Engineer: The target is a putative peptidoglycan binding domain-containing protein from Micromonosporaceae, possibly just one domain of it: MPTQAQLLAESYWSREIVTPEVDWLGDELCRRAGRPRTAFGSKGNTAHLRGAHRSQEWIKRSQYCTSRTYTVQSGLTAEQERHIAGVDFTPGAWGTASNRALMVAQTRRLVEALKSGRLAGVREVIGTLDGRTVVGTRSDSSTFSSDSSHLDHWHLTLDRRRCRDQPLMGRIVAIALGDDHQEDELFCKFGDTGPAVKLLQYRLHNCGFAAQLGGVDGSYGDKTAAALKAAMASIGVTDDGRTYGPEEMMRMDIIVARRYGGGQGTQGPKGDPGPQGPTGAQGPAGPPGNVTVGDVIDEIAQRLTT

The starting design is a 64-residue minibinder: MRLSRSFREFYQRSDPEILELLERADLENPRDRMILAHAARLVAFIEQNPEFKGMSFREQAERI

Co-folded model of the target and the binder:
């Protein structure tokens, strides 16, 4: 078994890349969970003598690697061969009953998303579904066994081609921590047709992306996706342009304001908040905002019906 | 859903297929609320940009 010093002495060590996007994943998981940054691990050590916590280059060539095939992918670029694609997260204090409950909840959410295709770009999740046994699950839904440390942290293997995929990192956080807004919240998506798509396309045209869009035809194809991707990029958001929901809609509002609302805003009641939570029903936990989505919808409906 | 006369006339002029979508919208349905919000934002865009005031979406697209 190699020492840490022997691993550090190999040329592969300094060539390995933990991408900024994988670092962000760790930062965000730890921030949201109130955990020290050491609760997230990516680049491997003497405990990781095979698999995605090391580069594919190391797996193929190092004398210390114990499996030449586990997590190896074909068709990688030279940089992608250097990507660290395995991550571990310890959601609570190791060995506690509360951590075991978090492990079950987070593993179940990640595995369900993996099996349902909501985590395209993730290849494996290892954790516990029952708090007593460890299971690894692959993106094809097949399962495998792993060691008992996965009762206290979950492991996730990225496709090495996707280690720079910021939207994927955001989805992992949302799903693991239980705040994923499912497809039922999308306005429209790639492959959709009809007048709802035309509403998106008119907005993209009006926001200055007509060249990418190519026309308003009610078909969410490659050109509509390219236009939305360009729109998101114009305000620094990385996005593949294939889904359009409430967050993209709000970002489009920012783009419109920036392009056409260049005057000095007086302090208006922006979102002069409609009151917090409606009367008669307890709204979800009081978010800090001055205006709720319900308040906006009520005002719009009033304008539309008068 | 009952739309105001001016709102209905705007979409009839701009894109009658969208008007049909708006008229079927149900405020109890979250997706339909997003449809209505989107439609309102498009009208607000025109109202807030004097160079487009009075134009349909089609007329505006031809000017850009």
């Amino acid at each position: 078994m190699p020492t840490q010093a022997q691993l550090l002495a190999e040329s592969y060590w300094s060539r390995e890349i933990v991408t900024p996007e994988v670092d962000w994943l760790g930062d965000e998981l730890c921030r949201r969970a109130g955990r020290p940054r050491t609760a997230f691990g990516s680049k491997g050590n003497t405990a990781h003598l095979r698999g995605a916590h090391r580069s594919q280059e190391w797996i193929k060539r190092s004398q210390y690697c114990t499996s030449r095939t586990y997590t190896v992918q074909s068709g990688l670029t030279a940089e992608q061969e250097r990507h660290i694609a395995g991550v571990d997260f310890t959601p609570g204090a190791w060995g506690t009953a509360s951590n075991r409950a978090l492990m079950v909840a987070q593993t179940r959410r990640l595995v369900e998303a993996l099996k349902s295709g909501r985590l395209a770009g993730v290849r494996e999740v290892i954790g516990t579904l029952d708090g007593r046994t460890v299971v690894g699950t692959r993106s094809d839904s097949s399962t495998f066994s792993s060691d008992s440390s996965h009762l206290d942290h979950w492991h996730l293997t990225l496709d090495r081609r996707r280690c720079r995929d910021q939207p994927l990192m955001g989805r992992i956080v949302a799903i693991a921590l239980g705040d994923d807004h499912q497809e039922d919240e999308l306005f429209c998506k790639f492959g959709d047709t009809g007048p709802a798509v035309k509403l998106l396309q008119y907005r993209l045209h009006n926001c200055g992306f007509a060249a990418q869009l190519g026309g308003v035809d009610g078909s969410y194809g490659d050109k509509t996706a390219a236009a939305l991707k360009a729109a998101m990029a114009s305000i620094g958001v990385t996005d593949d342009g294939r889904t359009y929901g409430p967050e993209e809609m709000m970002r489009m509002d920012i783009i419109v304001a920036r392009r056409y609302g260049g005057g000095q805003g007086t302090q208006g009641p922006k979102g002069d908040p409609g009151p917090q939570g409606p009367t008669g029903a307890q709204g979800p936990a009081g978010p800090p905002g001055n205006v709720t989505v319900g308040d906006v919808i009520d005002e719009i409906a009033q304008r539309l019906t008068t | 859903m009952r739309l105001s006369r001016s709102f209905r006339e705007f979409y009839q002029r701009s894109d009658p297929e969208i008007l049909e979508l708006l008229e079927r919208a149900d405020l109890e349905n979250p997706r339909d609320r997003m449809i209505l919000a989107h439609a309102a934002r498009l009208v607000a865009f025109i109202e807030q940009n004097p160079e487009f005031k009075g134009m349909s979406f089609r007329e505006q697209a031809e000017r850009i």

Where does it sit?

Analyst: Its second, third and fourth helices cover a largely helical target surface around Phe187, Leu199, Tyr202 and Met249, while its N-terminus reaches target Leu304. Every residue numbered above 64 is the target's. All structures and effects on binding here are computed from predictions of the complex, not measured. Each variant is compared with the template, the best design so far.

Engineer: Binder Ala39, in helix 3, only grazes target Leu199. What does p.Ala39Ser do?

Analyst: Binding is predicted to stay about the same, so the template stands. The pose shifts and the binder's N-terminal region finds new contacts, but serine still just brushes Leu199. A small polar group seems tolerable here.

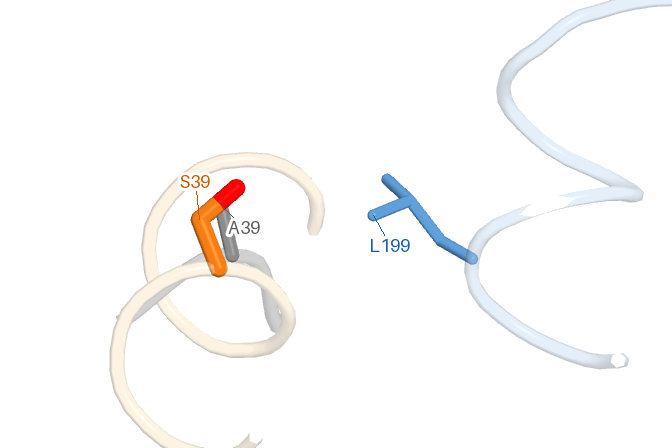
The p.Ala39Ser site by target Leu199, old binder laid onto the new pose, with the old side chain gray, the new one orange and target residues blue. Dashes in these pictures mark polar contacts in a single prediction; the discussion ignores those that don't recur across predictions.

Engineer: Gln60, in helix 4, hydrogen-bonds to target Asn206. And with p.Gln60Ala?

Analyst: The variant scores level with the template, and Gln60 stays. Alanine makes no lasting contact, so that hydrogen bond appears dispensable.

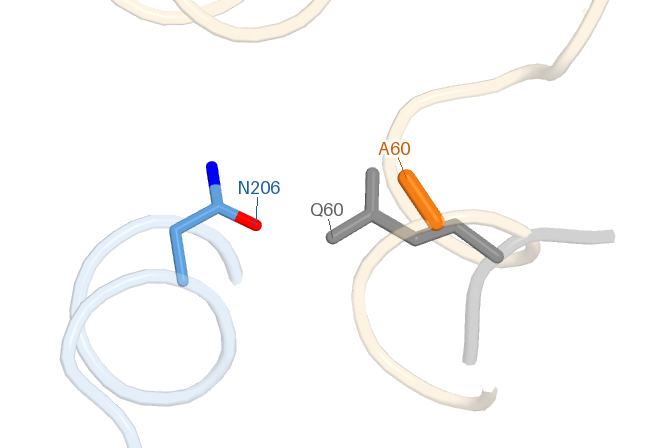
The p.Gln60Ala mutation beside target Asn206.

Engineer: Next door, Ala61 rests on target His205. What about p.Ala61Gly?

Analyst: It is expected to make little difference and is not kept. Glycine hardly reaches His205, which suggests the alanine's methyl group contributes little.

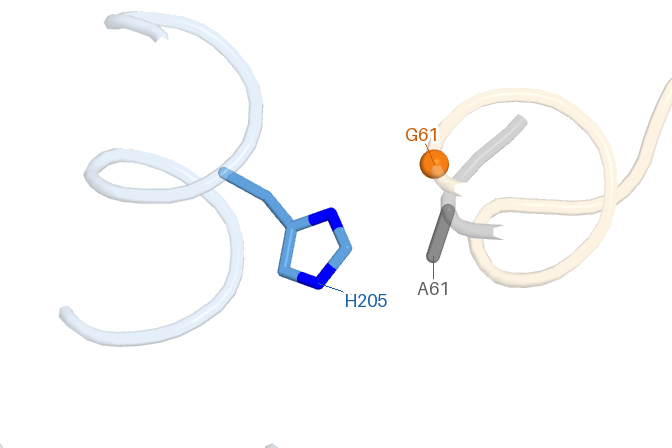
The p.Ala61Gly site and target His205, with the old binder laid onto the new pose.

Engineer: Suppose p.Met34Leu and p.Ala61Met come together. Met34, in helix 3, lies against target Phe187, Gly245 and Pro246, and Ala61 against His205.

Analyst: The pair is predicted to boost binding, and this becomes the template. Leu34 sits on Pro246 and Met249, while Met61 spans Tyr202, His205 and Val216. Binder Arg2 and Ser4 also gain backbone hydrogen bonds to target Thr305 and Arg303. Broader nonpolar packing at 61 is a plausible reason, but neither mutation can take the credit alone.

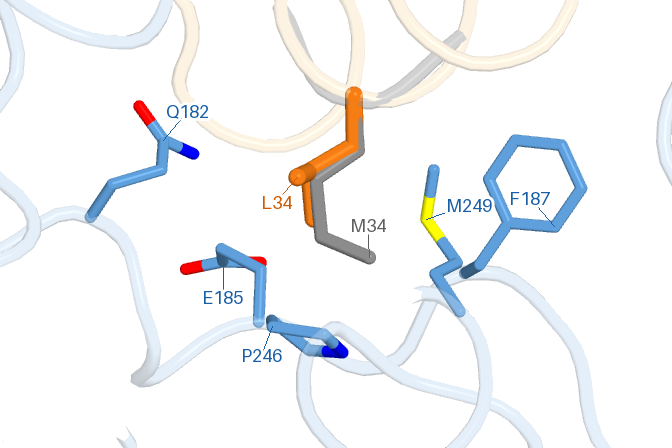
The p.Met34Leu site among target Glu185, Phe187, Pro246 and Met249, with the old binder laid onto the new pose.

Engineer: Lys53, in the loop before helix 4, has no steady target contact. How does p.Lys53Arg fare?

Analyst: It scores below the template and is dropped. Arginine keeps the charge and likewise stays clear of the target, so the contacts don't explain this.

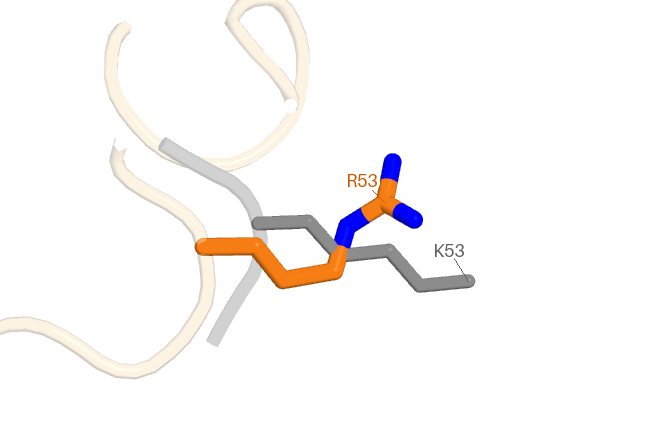
The p.Lys53Arg mutation, with no target residue near enough to draw.

Engineer: Phe45, in helix 3, presses on target Asn206, Val256 and Tyr260. What follows from p.Phe45Met?

Analyst: A weaker binder is expected, so Phe45 stays. Methionine reaches the same residues, though some contacts elsewhere disappear. A flat, rigid ring probably fills this spot better than a flexible chain.

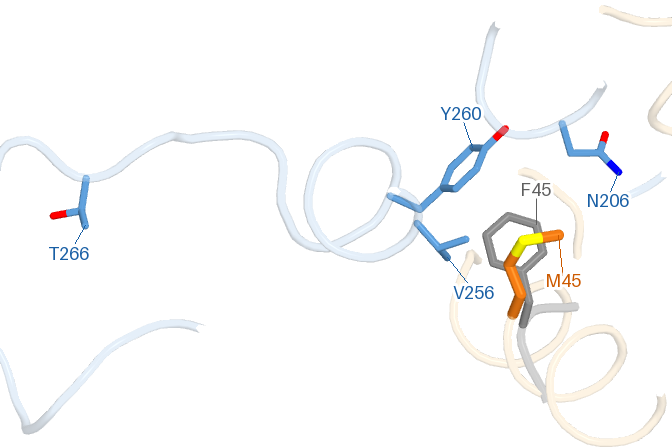
The p.Phe45Met mutation against target Asn206, Val256 and Tyr260.

Engineer: Take p.Ala37Ser with p.Asn49Gln. Ala37, in helix 3, skims target Val296, Glu299 and Ile300, and Asn49, in the following loop, skims Tyr260.

Analyst: Together they are predicted to destabilize the complex, and neither is kept. Gln49 now leans on Tyr260 and Ser37 brushes Met249 and Ile300, but the backbone hydrogen bonds of Arg2 and Ser4 vanish. That loss may matter; either mutation could be responsible.

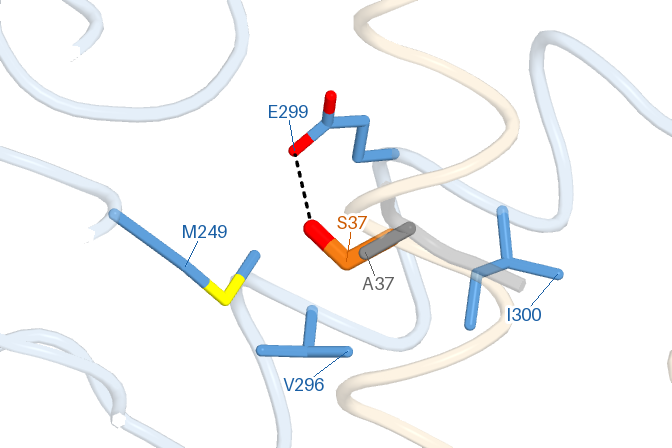
The p.Ala37Ser site near target Met249, Val296, Glu299 and Ile300.

Engineer: Arg33, early in helix 3, hydrogen-bonds to target Gln182 and lies along Val293 and Ile297. What is the call on p.Arg33Val?

Analyst: It is expected to hurt, leaving the template as it is. Valine holds no target contact, and the same N-terminal hydrogen bonds go. It is probably too short to replace arginine's stem, and it has no polar tip.

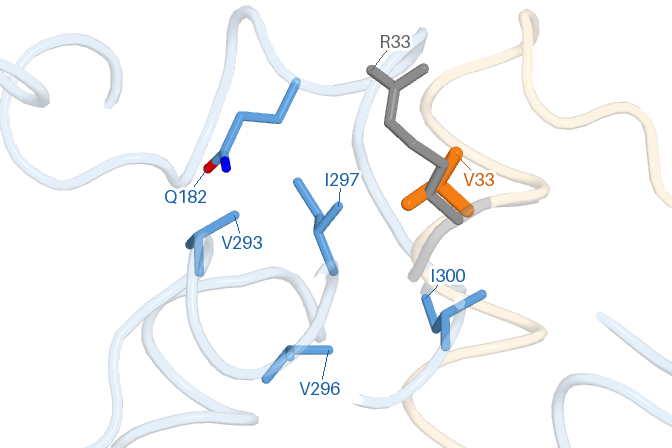
The p.Arg33Val mutation near target Gln182, Val293 and Ile297.

Engineer: Met61 covers target Tyr202, His205 and Val216. How does p.Met61Gln compare?

Analyst: Binding is predicted to diminish, so methionine remains. Glutamine touches the same residues and adds a hydrogen bond from its backbone to His205, yet the pose shifts and the N-terminal hydrogen bonds are lost. With side chains of similar length, this suggests the patch prefers a nonpolar one.

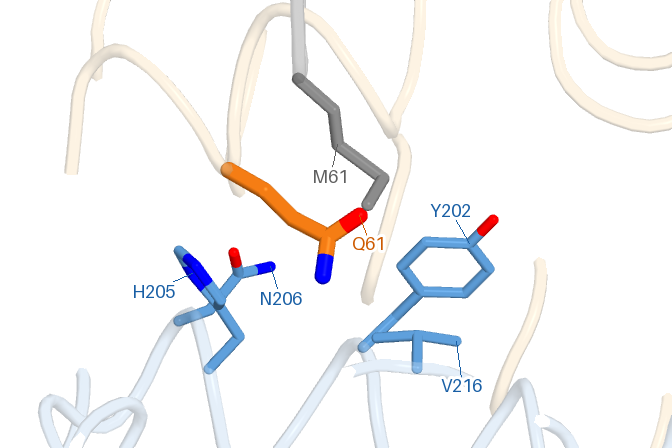
The p.Met61Gln mutation by target Tyr202, His205 and Val216.

Engineer: Leu27, in the loop before helix 3, nestles against target Leu304. What about p.Leu27Lys?

Analyst: This variant scores far below the template and is discarded. The prediction cannot place it on the target with confidence, so there are no new contacts to read. A positive charge may disturb the loop or its nonpolar surroundings.

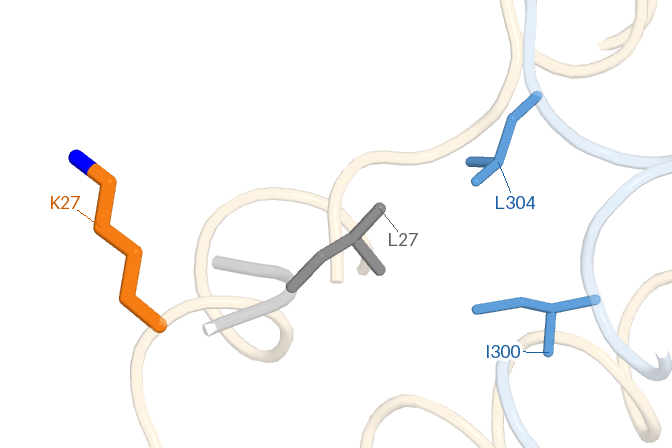
The p.Leu27Lys variant laid onto the earlier design's pose, near target Ile300 and Leu304.

Engineer: Back at Arg33, with its contacts to target Gln182, Val293 and Ile297, what does p.Arg33Ile do?

Analyst: It is predicted to be a weaker binder, and arginine stays. Isoleucine only grazes Ile297, and the N-terminal hydrogen bonds go again. Like valine, it lacks arginine's reach and polarity, and both are beta-branched, which may suit the helix less well.

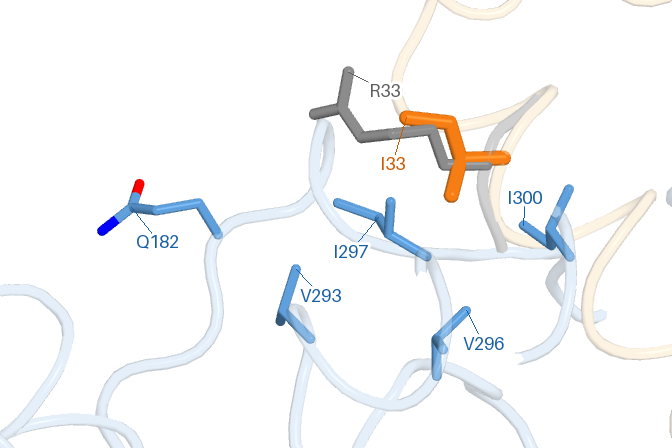
The p.Arg33Ile mutation near target Gln182, Val293 and Ile297.

Engineer: Ile46, late in helix 3, makes no lasting contact with the target. And p.Ile46Val?

Analyst: That is expected to help, giving a new template. Valine doesn't engage the target either, but binder Ile64 gains packing on target Asn206, while Arg2 loses a hydrogen bond to Thr305. The effect is presumably indirect, perhaps through how the binder's helices settle together.

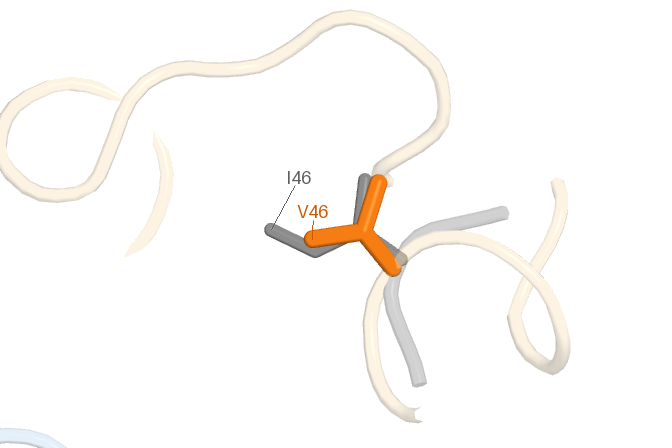
The p.Ile46Val mutation, with no target residue close enough to show.

Engineer: In this template, Leu27 just brushes target Ile300. What happens with p.Leu27Tyr?

Analyst: No real change in binding is predicted, and leucine is retained. Tyrosine has no steady target contact, so touching the target seems unnecessary here. Lysine's trouble may therefore lie in its charge, though it was judged on an earlier template.

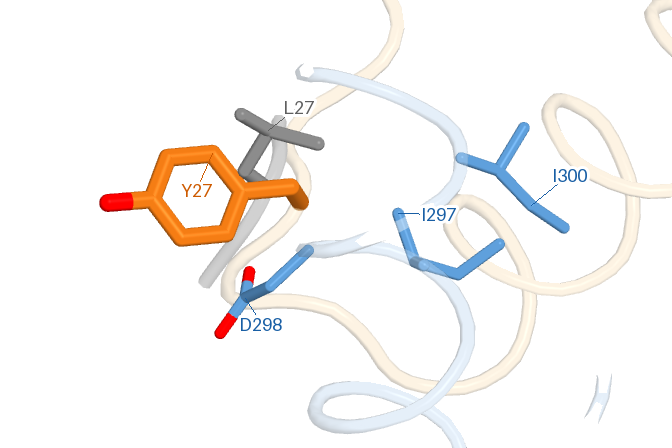
The p.Leu27Tyr mutation near target Ile297, Asp298 and Ile300.

Engineer: Pro50, in the loop after helix 3, has no firm target contact. How does p.Pro50Thr come out?

Analyst: It is predicted to destabilize the complex greatly, so proline stays. Threonine makes no steady contact either, but the pose shifts and Ile64 leaves target Asn206. Proline restricts the backbone and may hold the turn that positions helix 4.

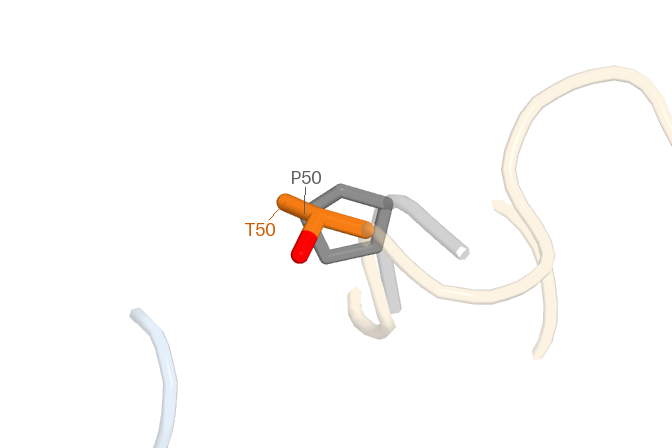
The p.Pro50Thr site, with the old binder laid onto the new pose and no target residue near enough to draw.

Engineer: Consider p.Glu17Asp with p.Leu34Met. Glu17, in helix 2, rests on target Pro195 and forms a salt bridge with Lys198. Leu34 now touches Glu185 and Pro246.

Analyst: A much weaker binder is expected, and both are set aside. Asp17 keeps the salt bridge but loses Pro195, as does binder Ile18, and Gln60 and Ile64 lose target Asn206. Met34 contacts Phe187, Gly245, Pro246 and Met249. The shorter aspartate may loosen helix 2's seating, but the two effects cannot be separated.

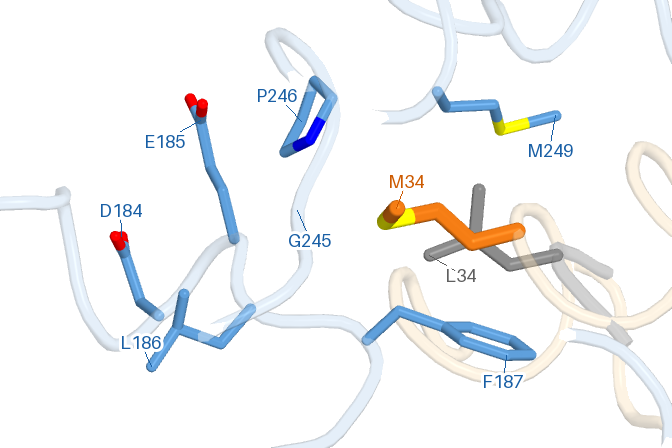
The p.Leu34Met site among target Glu185, Phe187, Gly245, Pro246 and Met249.

Engineer: Glu47, at the end of helix 3, forms a salt bridge with target Arg303. What does p.Glu47Arg bring?

Analyst: The mutation is predicted to diminish binding and is not carried forward. Arg47 finds no stable partner, and the pose shifts. Reversing the charge probably turns attraction to Arg303 into repulsion.

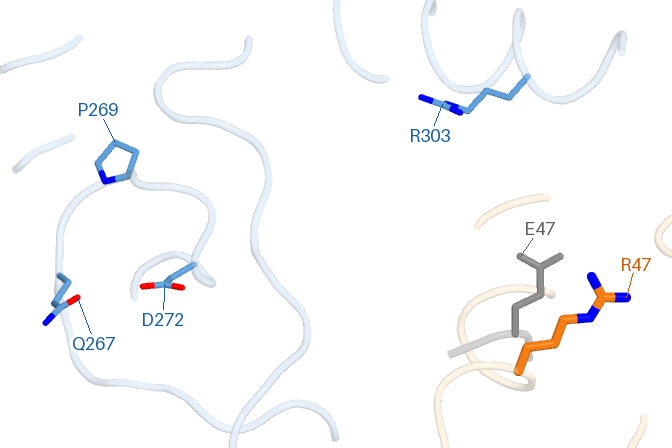
The p.Glu47Arg mutation near target Asp272 and Arg303.

Engineer: His38, midway along helix 3, sits among target Phe187, Leu199, Arg203, Tyr244 and Met249, hydrogen-bonding to Tyr244 and the Leu199 backbone. What about p.His38Met?

Analyst: It is expected to be a stronger binder and becomes the template. Methionine fits against the same residues without those hydrogen bonds. In this mostly nonpolar pocket, a pliable hydrophobic chain likely outweighs them, since burying histidine means stripping water from a polar ring.

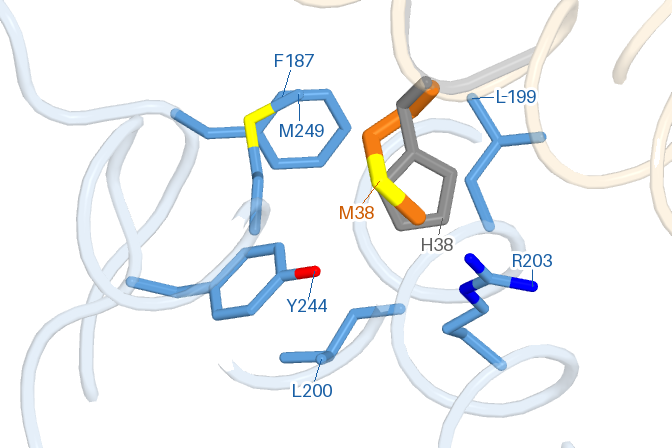
The p.His38Met site among target Phe187, Leu199, Arg203, Tyr244 and Met249, with the old binder laid onto the new pose.

Engineer: Which design is best overall?

Analyst: That template, carrying p.Met34Leu, p.His38Met, p.Ile46Val and p.Ala61Met. It scores far above the start, with a confidently predicted interface: MRLSRSFREFYQRSDPEILELLERADLENPRDRLILAMAARLVAFVEQNPEFKGMSFREQMERI

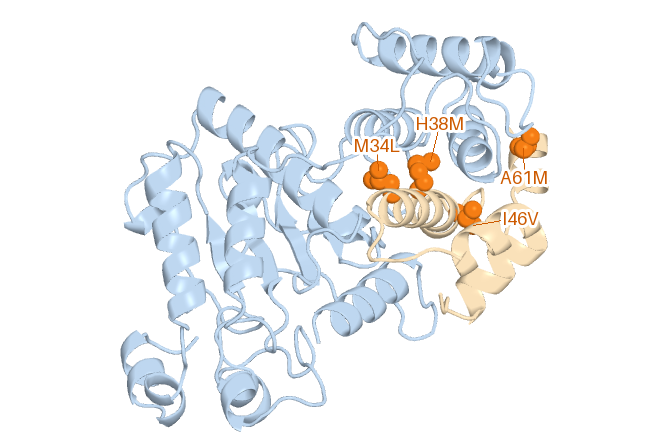
The whole final complex, target pale blue and binder pale orange, with side chains that differ from the start as orange spheres.

Engineer: So what does this target want from a binder?

Analyst: The predictions favor a nonpolar core on helix 3: Met38 in the pocket lined by target Phe187, Leu199 and Met249, and an aromatic Phe45 against Val256 and Tyr260. On helix 4, they favor a long nonpolar Met61 over Tyr202, His205 and Val216. Binder Ile18, Leu34 and Leu42 complete the packing, and salt bridges join Asp15 and Glu17 to target Lys198, and Arg41 to target Asp253, though none of these is varied alone.

They also favor Pro50, Val46 and Lys53, which lack steady target contacts, and Arg33 and Glu47, whose contacts in earlier templates are absent from the final pose. They argue against beta-branched nonpolar residues at 33, lysine at 27, arginine at 47, glutamine at 61, and pairing Asp17 with Met34. At positions 38 and 61, nonpolar fit is predicted to count for more than added hydrogen bonds.